# Side-chain replacements in a minibinder against an HTH bat-type protein

The starting design is a 77-residue minibinder directed against an HTH bat-type domain-containing protein from Candidatus Woesearchaeota. All structures and binding outcomes described here are computational estimates, and none has been measured.

Target sequence: MFKTRFDIVHKGCWGSEISKEFPGLSFSAVDCHWTKGNVVHILKVSGDESQFNKVITYLKKRKEVISAEVLSKDDLLFMRVLTEGHKKRKQFSDMFFENGCFPVVPIRFEGGFEKWTLGTSKRKNLTTVYNELKKYHSISIKEITEGKITTALTQKQREAMMYANHFGYFDWPRKKTATEIAKLINVPKTVFLSHLRKAENKILKSFLEKE

Starting binder: MLNLAQFLALSESEKQEYLKEKRAIIKQYIRLYGANGGPLPGQIPDVEVTEEEAVQLDDAEDQTQRTYAEQVARANQ

Predicted structure:
């Protein structure tokens, strides 16, 4: 398992600007995923609680923000932020997943930067994505490491789940078959499905359990 | 989650409803917690799923979905 950490300036997006607008607050996306050309962030905000309502208003007023929903507001603010994707340009999600990479949370928003981690099974995939990103963005590689990413899902289970979700495998009706997805990501169908079934079972158990 | 034998034992309408509900639950979980698995409670062990069983289940699900699509198309004529 290989991962890279990089900083990127994503002009015109709330993620690059929000940390400068509220320098006393800390911002991280504890999850990020793409759906139908849009981006969803599960945003965690910490710091001066008196500013939380200003953050909510700030996000709701942004042109690119389709919706900003408060999930919880106590000593931390959690929000679901749905952002409109670029209509004419390949999105980061397509670039990552089509090149065998996936984002690793949290994504931090600090100092006017988006601070990303990408994971992959092949080191060369990181180089490919970096070269594509630097064509259009100000990007700085901070680290490339080999290591484990610890979650309740295994690394392969998470990878399969992220591809399946991105390509509409869980839609009714399904947008892409397992055969089509496995071909796109250059993985044997049997291996893809084995990991996916294990991930589905863990999610179903987790979702159906209370507390 | 149903295994292959349990899924194949369902009627056609039961298969369609099971898959629709299963996929809705997974999509709702991803919307709330993300595909990285979010805050999953504790360690959840892997179930035993052979690669062949996983493929056979997927093939059966694809057939069920095709049958549903055909039923919808005929109903709309």
């Amino acid at each position: 398992m290989f991962k890279t950490r990089f900083d990127i300036v994503h002009k015109g997006c709330w993620g690059s600007e929000i940390s400068k607008e509220f320098p006393g607050l800390s911002f991280s996306a504890v999850d990020c995923h793409w759906t139908k050309g849009n981006v969803v962030h599960i945003l965690k905000v910490s710091g001066d609680e008196s500013q939380f309502n200003k953050v909510i208003t700030y996000l709701k007023k942004r042109k690119e923000v389709i919706s900003a929903e408060v999930l919880s507001k106590d000593d931390l603010l959690f929000m679901r932020v749905l952002t409109e994707g670029h209509k004419k340009r390949k999105q980061f999600s397509d670039m990552f997943f089509e090149n065998g990479c996936f984002p690793v949370v949290p994504i931090r928003f600090e100092g006017g930067f988006e601070k990303w981690t990408l994971g992959t099974s092949k080191r060369k995939n990181l180089t490919t994505v970096y070269n594509e990103l630097k064509k259009y963005h100000s990007i700085s590689i901070k680290e490339i490491t080999e290591g484990k990413i610890t979650t309740a899902l295994t690394q392969k289970q998470r990878e399969a789940m992220m591809y399946a979700n991105h390509f509409g495998y869980f839609d009714w009706p399904r947008k892409k078959t397992a055969t089509e997805i496995a071909k796109l990501i250059n993985v044997p169908k049997t291996v893809f499905l084995s990991h996916l079934r294990k991930a589905e079972n863990k999610i179903l158990k987790s979702f159906l359990e209370k507390e | 989650m149903l295994n292959l034998a349990q899924f194949l034992a369902l009627s056609e309408s039961e298969k369609q409803e099971y898959l629709k509900e299963k996929r809705a639950i997974i999509k709702q979980y991803i919307r709330l917690y993300g595909a990285n698995g979010g805050p999953l409670p504790g360690q959840i062990p892997d179930v035993e799923v052979t690669e062949e069983e996983a493929v056979q289940l997927d093939d059966a699900e694809d057939q069920t979905q095709r049958t549903y699509a055909e039923q919808v198309a005929r109903a709309n004529q």

The binder's second helix lays Ile25, Ile26, Tyr29 and Ile30 against a largely hydrophobic surface that includes target Met161, Phe170, Ile203, Leu204 and Phe207. A long loop crosses target Lys202 and Ser206, and the third helix presents acidic side chains to target Arg174, Lys189 and Arg197. Both helices touch target Trp172. Each trial makes replacements in the binder and is compared with the parent, the best design up to that point.

## Leu19 to Ile, Lys27 to Trp and Glu51 to Lys

The prediction for this variant is impaired binding. In the second helix, Trp27 still contacts target Phe170 and adds a hydrogen bond to its backbone, but gives up the lysine's salt bridge with target Asp171. Ile19 remains against target Trp172, and Lys51, in the third helix, against target Thr190. The lost charge pair is a plausible cause, although the trial cannot separate the replacements.

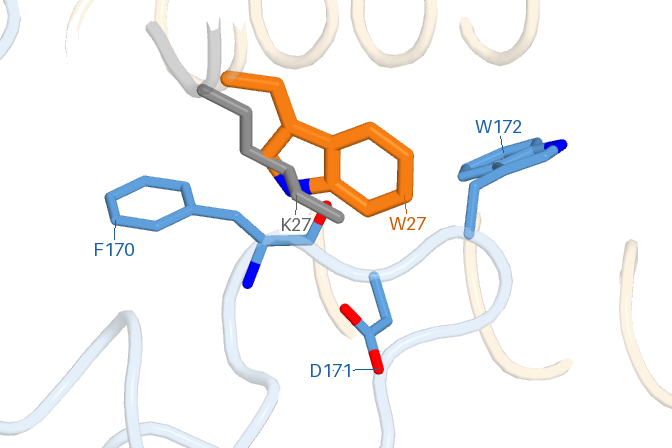
Lys27 to Trp beside target Phe170, Asp171 and Trp172, with the old side chain gray, the new one orange and target residues blue. Each close-up shows one of several predicted models, with close polar atoms joined by dashes; the description keeps to bonds found in a majority of the models.

## Ile30 to Leu, Asp59 to Leu and Asp62 to Glu

Together, these replacements leave predicted binding about where it was. Leu30 keeps target Met161 and Asn165 and also reaches Phe170. In the third helix, Leu59 loses the salt bridge to target Lys189, while Glu62 exchanges one with target Arg174 for contact with Thr177. Either these bridges are dispensable or added packing offsets their loss.

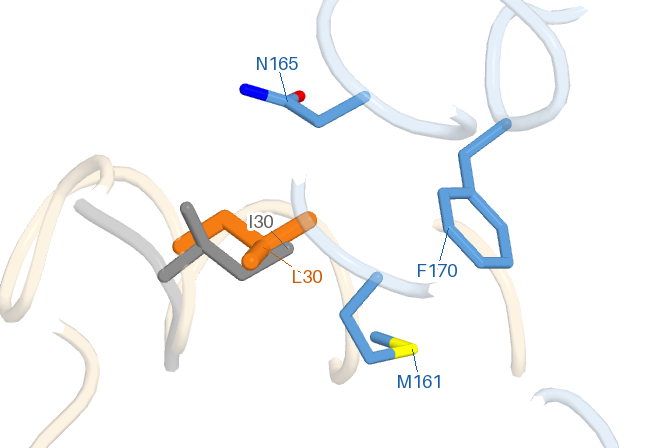
Ile30 to Leu with target Met161, Asn165 and Phe170.

## Tyr68 to Lys

Introduced alone, Tyr68 to Lys is computed to be neutral for binding. Both side chains extend from the third helix to target Trp172, suggesting that lysine's methylene groups can stand in for the tyrosine ring.

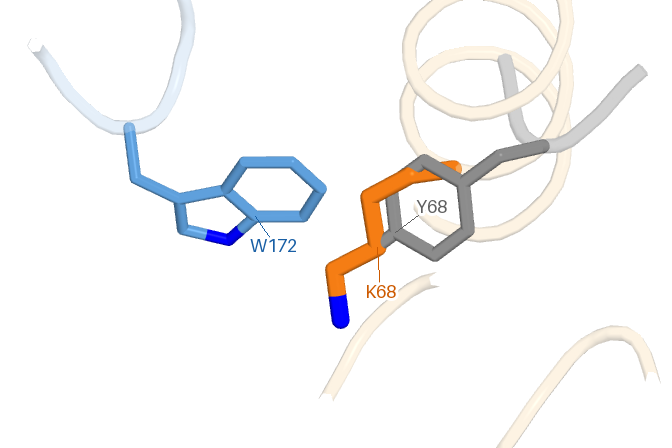
Tyr68 to Lys beside target Trp172.

## Met1 to Gln

With Met1 to Gln, the modelled interface binds much as before. The terminal residue retains target Asn201 and Leu204 but leaves Glu200, so a hydrophobic side chain appears unnecessary here.

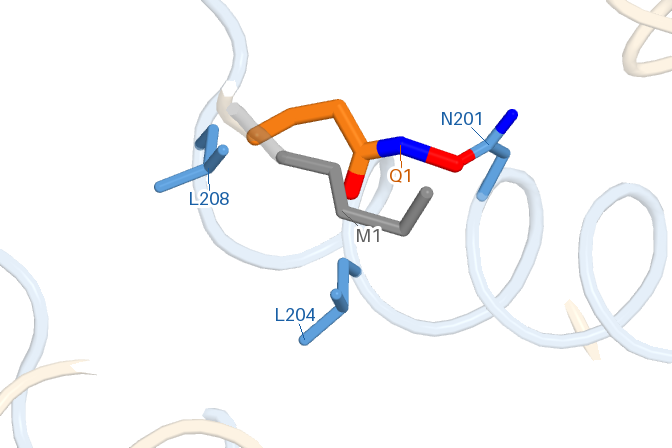
Met1 to Gln with target Asn201, Leu204 and Leu208.

## Leu19 to Ser

Taken alone, Leu19 to Ser is expected to bind about as tightly as the parent. The small, polar serine still touches target Trp172, and leucine's extra bulk seems to contribute little.

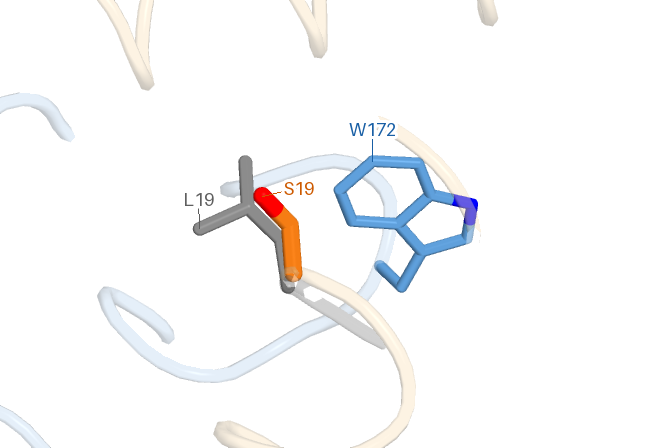
Leu19 to Ser beside target Trp172.

## Leu19 to His, Ile26 to Met and Asn36 to Glu

According to the prediction, this variant binds worse than the parent. His19 stays against target Trp172, and Met26 keeps the isoleucine's partners, target Phe170, Glu200, Ile203 and Leu204. In the loop, Glu36 loses the asparagine's marginal contacts. Binder Arg23 also leaves target Trp172 and trades a hydrogen bond to the Asp171 backbone for a salt bridge with that residue. These shifts identify no single cause.

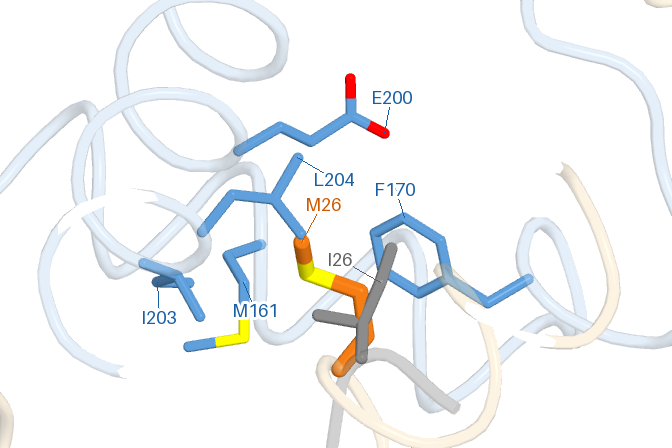
Ile26 to Met among target Met161, Phe170, Glu200, Ile203 and Leu204.

## Tyr29 to Phe, Asp58 to Glu and Tyr68 to Leu

The computed verdict on this combination is an equivalent binder. Phe29 contacts target Ile203 and Phe207 as tyrosine does, suggesting that the hydroxyl is expendable. Glu58 preserves the hydrogen bond to target Tyr169 and the salt bridges to Arg174 and Arg197, while its longer chain reaches Ala178. Leu68 remains on target Trp172.

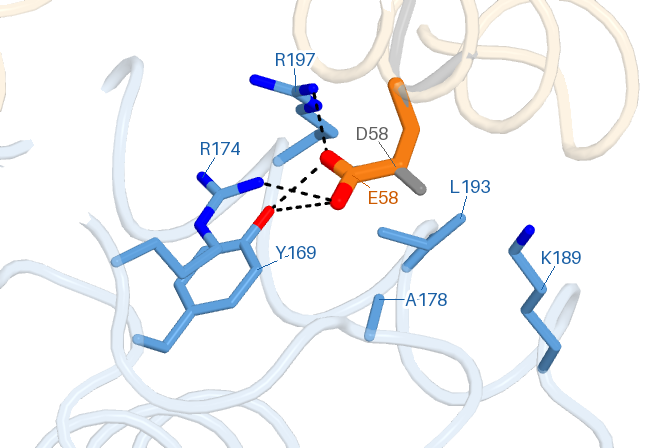
Asp58 to Glu among target Tyr169, Arg174, Ala178, Lys189, Leu193 and Arg197.

## Ile26 to Lys

Ile26 to Lys pushes predicted binding sharply downward. Lysine forms a salt bridge with target Glu200, keeps Phe170 and reaches Met161, but loses Ile203 and Leu204. The new ion pair probably cannot repay the cost of placing a charge in hydrophobic surroundings and removing the branched side chain that fills them.

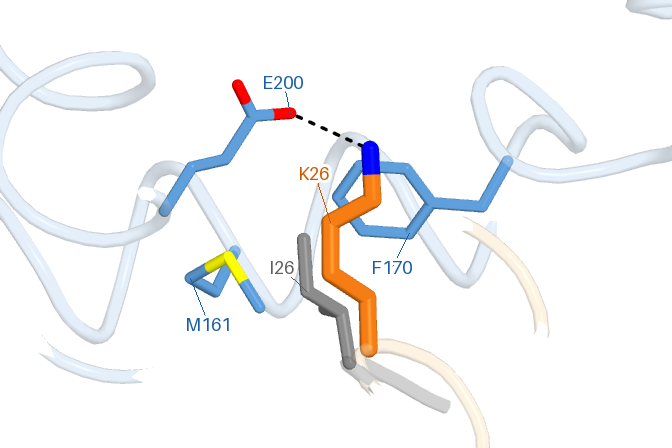
Ile26 to Lys with target Met161, Phe170 and Glu200.

## Met1 to His, Gln16 to Val and Leu40 to Tyr

Introduced together, these replacements are neutral for predicted binding. His1 hydrogen-bonds to target Asn201 but leaves Glu200 and Leu204, and Val16, in the second helix, maintains contact with target Trp172. In the loop, leucine rests on target Ala152 and Leu153, whereas Tyr40 only grazes Thr151 and Ala152. The parent's packing at these positions may therefore matter little.

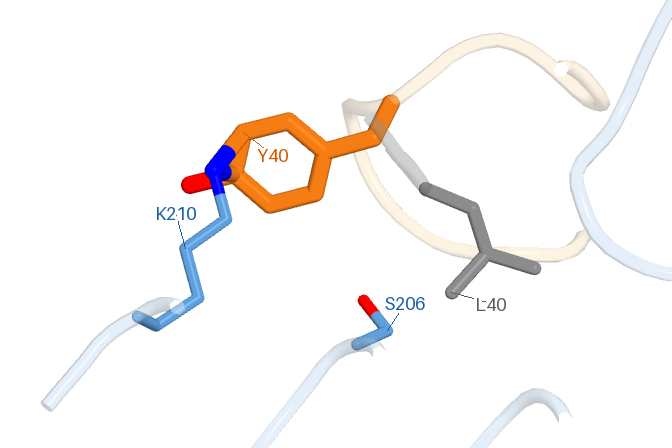
Leu40 to Tyr with target Ser206 and Lys210.

## Tyr68 to Trp

With Tyr68 to Trp, the modelled interface binds better, and this variant becomes the parent. The indole keeps target Trp172 and extends onto Pro173. Since lysine and leucine also touch target Trp172 without a gain, the benefit probably comes from a broad ring that covers the proline as well.

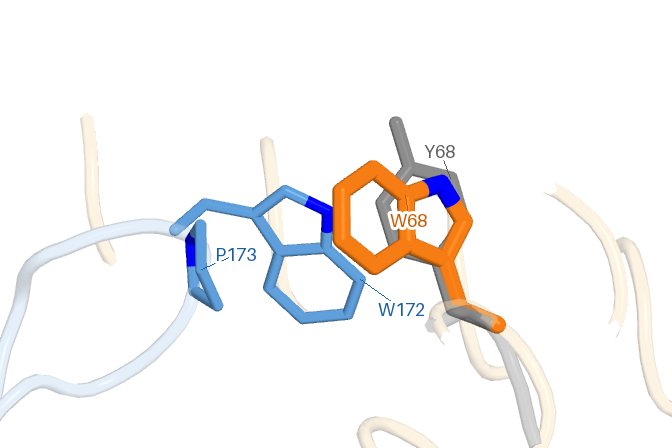
Tyr68 to Trp against target Trp172 and Pro173.

## Val49 to Ile, Ala54 to Val and Gln65 to Glu

This variant is expected to bind more tightly than the parent, and all its replacements are carried forward alongside Trp68. In the loop, Ile49 loses the valine's contact with target Arg197, which Val54 now reaches from the third helix while retaining target Leu193. Glu65 leaves target Trp172 but keeps Pro173 and the hydrogen bond to the Arg174 backbone. Binder Asp58 gains a salt bridge with target Lys189. Fuller packing and extra negative charge near a basic surface may both help, but no replacement is tested alone.

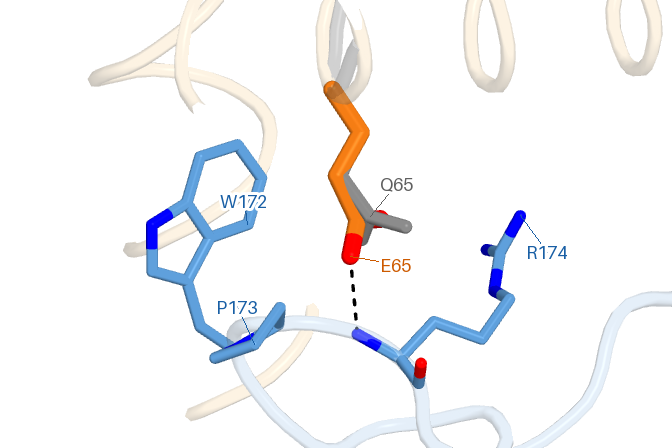
Gln65 to Glu with target Trp172, Pro173 and Arg174.

## Asn36 to Gly

According to the prediction, Asn36 to Gly binds much like the parent. Asn36 in this parent forms a backbone hydrogen bond to target Arg158, whereas glycine only brushes Arg158 and Met162. That bond appears dispensable.

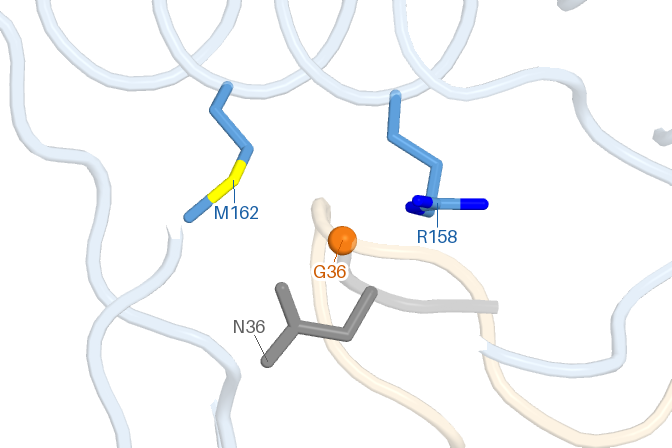
Asn36 to Gly near target Arg158 and Met162.

## Asn36 to Gly, Val47 to Leu and Leu57 to Phe

The computed verdict here is equivalent binding. Gly36 again forgoes the hydrogen bond, and Leu47, also in the loop, keeps target Asn201 but loses Lys198. In the third helix, Phe57 only skims target Arg197, as leucine does, so the added bulk finds little to cover.

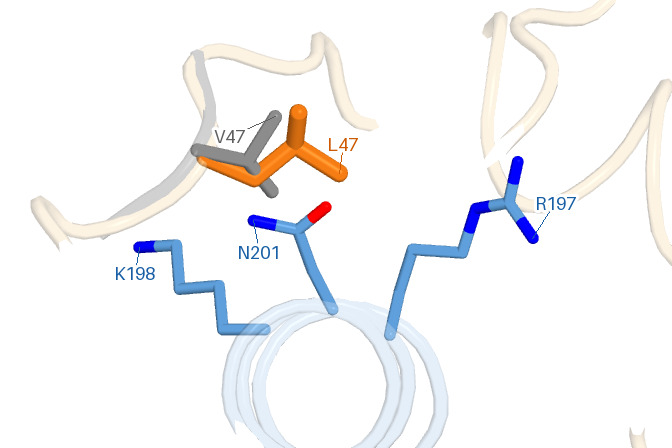
Val47 to Leu with target Arg197, Lys198 and Asn201.

## Leu57 to Phe

Leu57 to Phe alone scarcely moves predicted binding. The leucine's faint contact with target Arg197 disappears and the ring finds no consistent partner, as befits a position at the edge of the interface.

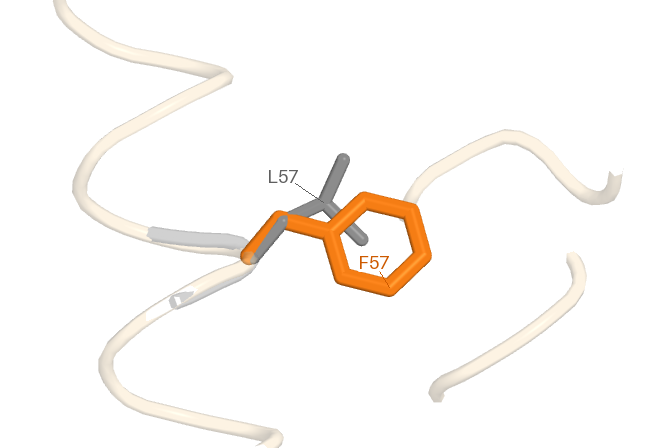
Leu57 to Phe, with no target residue near enough to draw.

## Pro39 to Gln, Val47 to Leu and Ala69 to Leu

These replacements amount to a neutral change in modelled binding. Gln39 in the loop hydrogen-bonds to the backbone of target Thr150, and Leu69 in the third helix reaches target Pro173, where the original residues have no stable contact. Leu47 retains target Lys198 and Asn201. The added contacts do not explain the unchanged outcome.

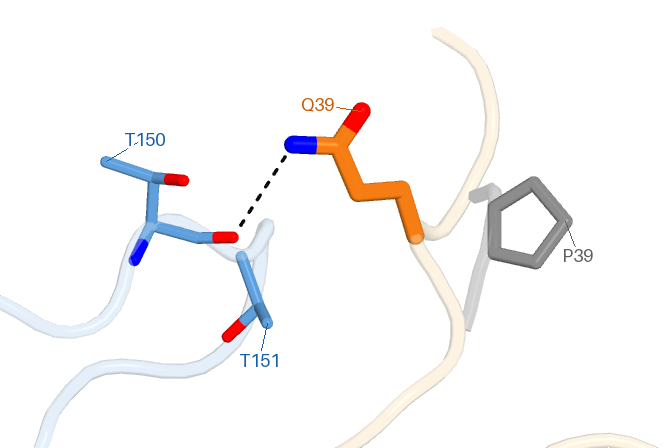
Pro39 to Gln near target Thr150 and Thr151.

## Pro39 to Gln

With Pro39 to Gln alone, the interface is predicted to bind about as well as the parent's. Glutamine now merely grazes target Lys210, which suggests that its hydrogen bond to target Thr150 is not a reliable feature.

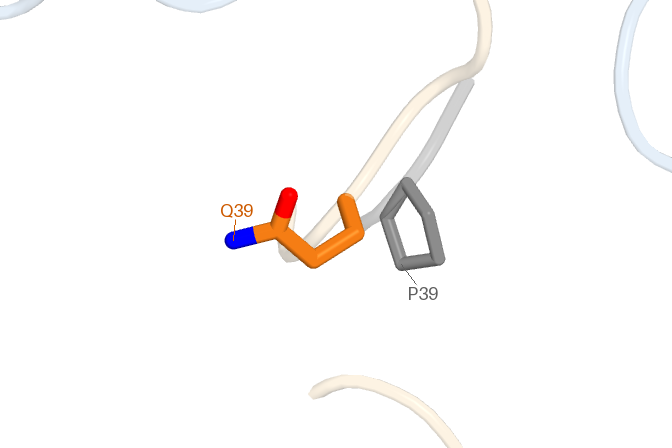
Pro39 to Gln, with no target residue near enough to draw.

## Lys15 to Arg, Asn36 to Gly and Leu57 to Phe

This variant is expected to bind roughly as tightly as the parent. Position 15, in the second helix, makes no lasting target contact as either lysine or arginine. Gly36 again lacks the bond to target Arg158, and Phe57 now rests on target Arg197 without evident benefit.

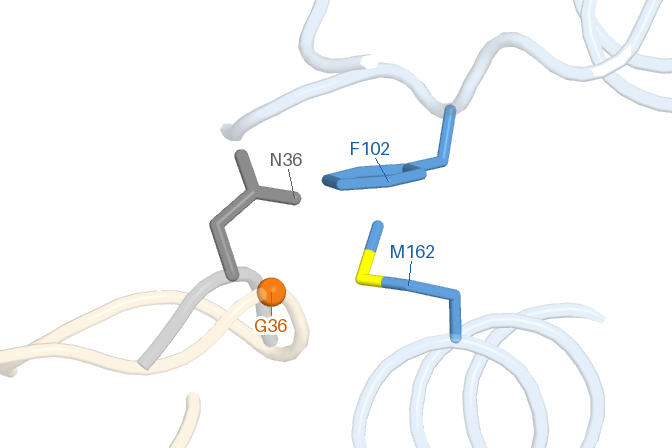
Asn36 to Gly with target Phe102 and Met162.

## The final design and the target's preferences

The best design carries Val49 to Ile, Ala54 to Val, Gln65 to Glu and Tyr68 to Trp. Its interface is modelled with confidence, and it is predicted to bind far better than the starting design.

Final binder: MLNLAQFLALSESEKQEYLKEKRAIIKQYIRLYGANGGPLPGQIPDVEITEEEVVQLDDAEDQTERTWAEQVARANQ

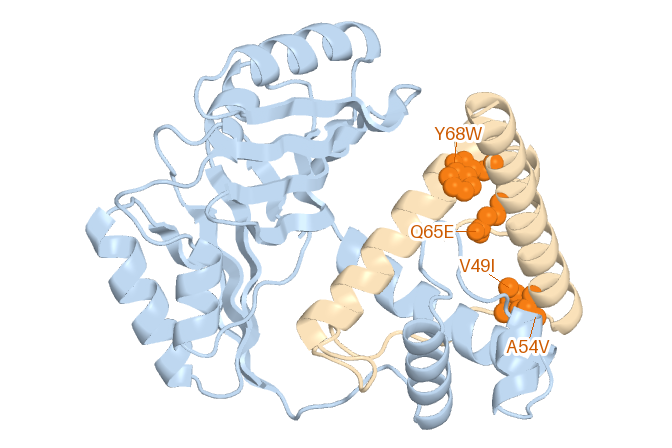
The final complex, with the target pale blue, the binder pale orange and side chains that differ from the start as orange spheres.

The predictions favor a nonpolar face on the binder's second helix, with isoleucine at position 26 against target Phe170, Ile203 and Leu204, flanked by hydrophobic side chains at 25, 29 and 30. On the third helix, they favor tryptophan at 68 to span target Trp172 and Pro173, and the combination of Val54 and Glu65 with loop residue Ile49. Acidic residues at binder positions 58 and 61 complement the basic patch around target Arg174 and Arg197, although their necessity is untested.

Binder positions 1, 36, 39 and 57 each tolerate a single replacement, as does 19 with serine, but none offers a predicted gain. With less certainty, the predictions favor retaining binder Lys27 opposite target Asp171. The clearest thing to avoid is lysine at binder position 26, where a new salt bridge does not appear to make up for lost hydrophobic packing.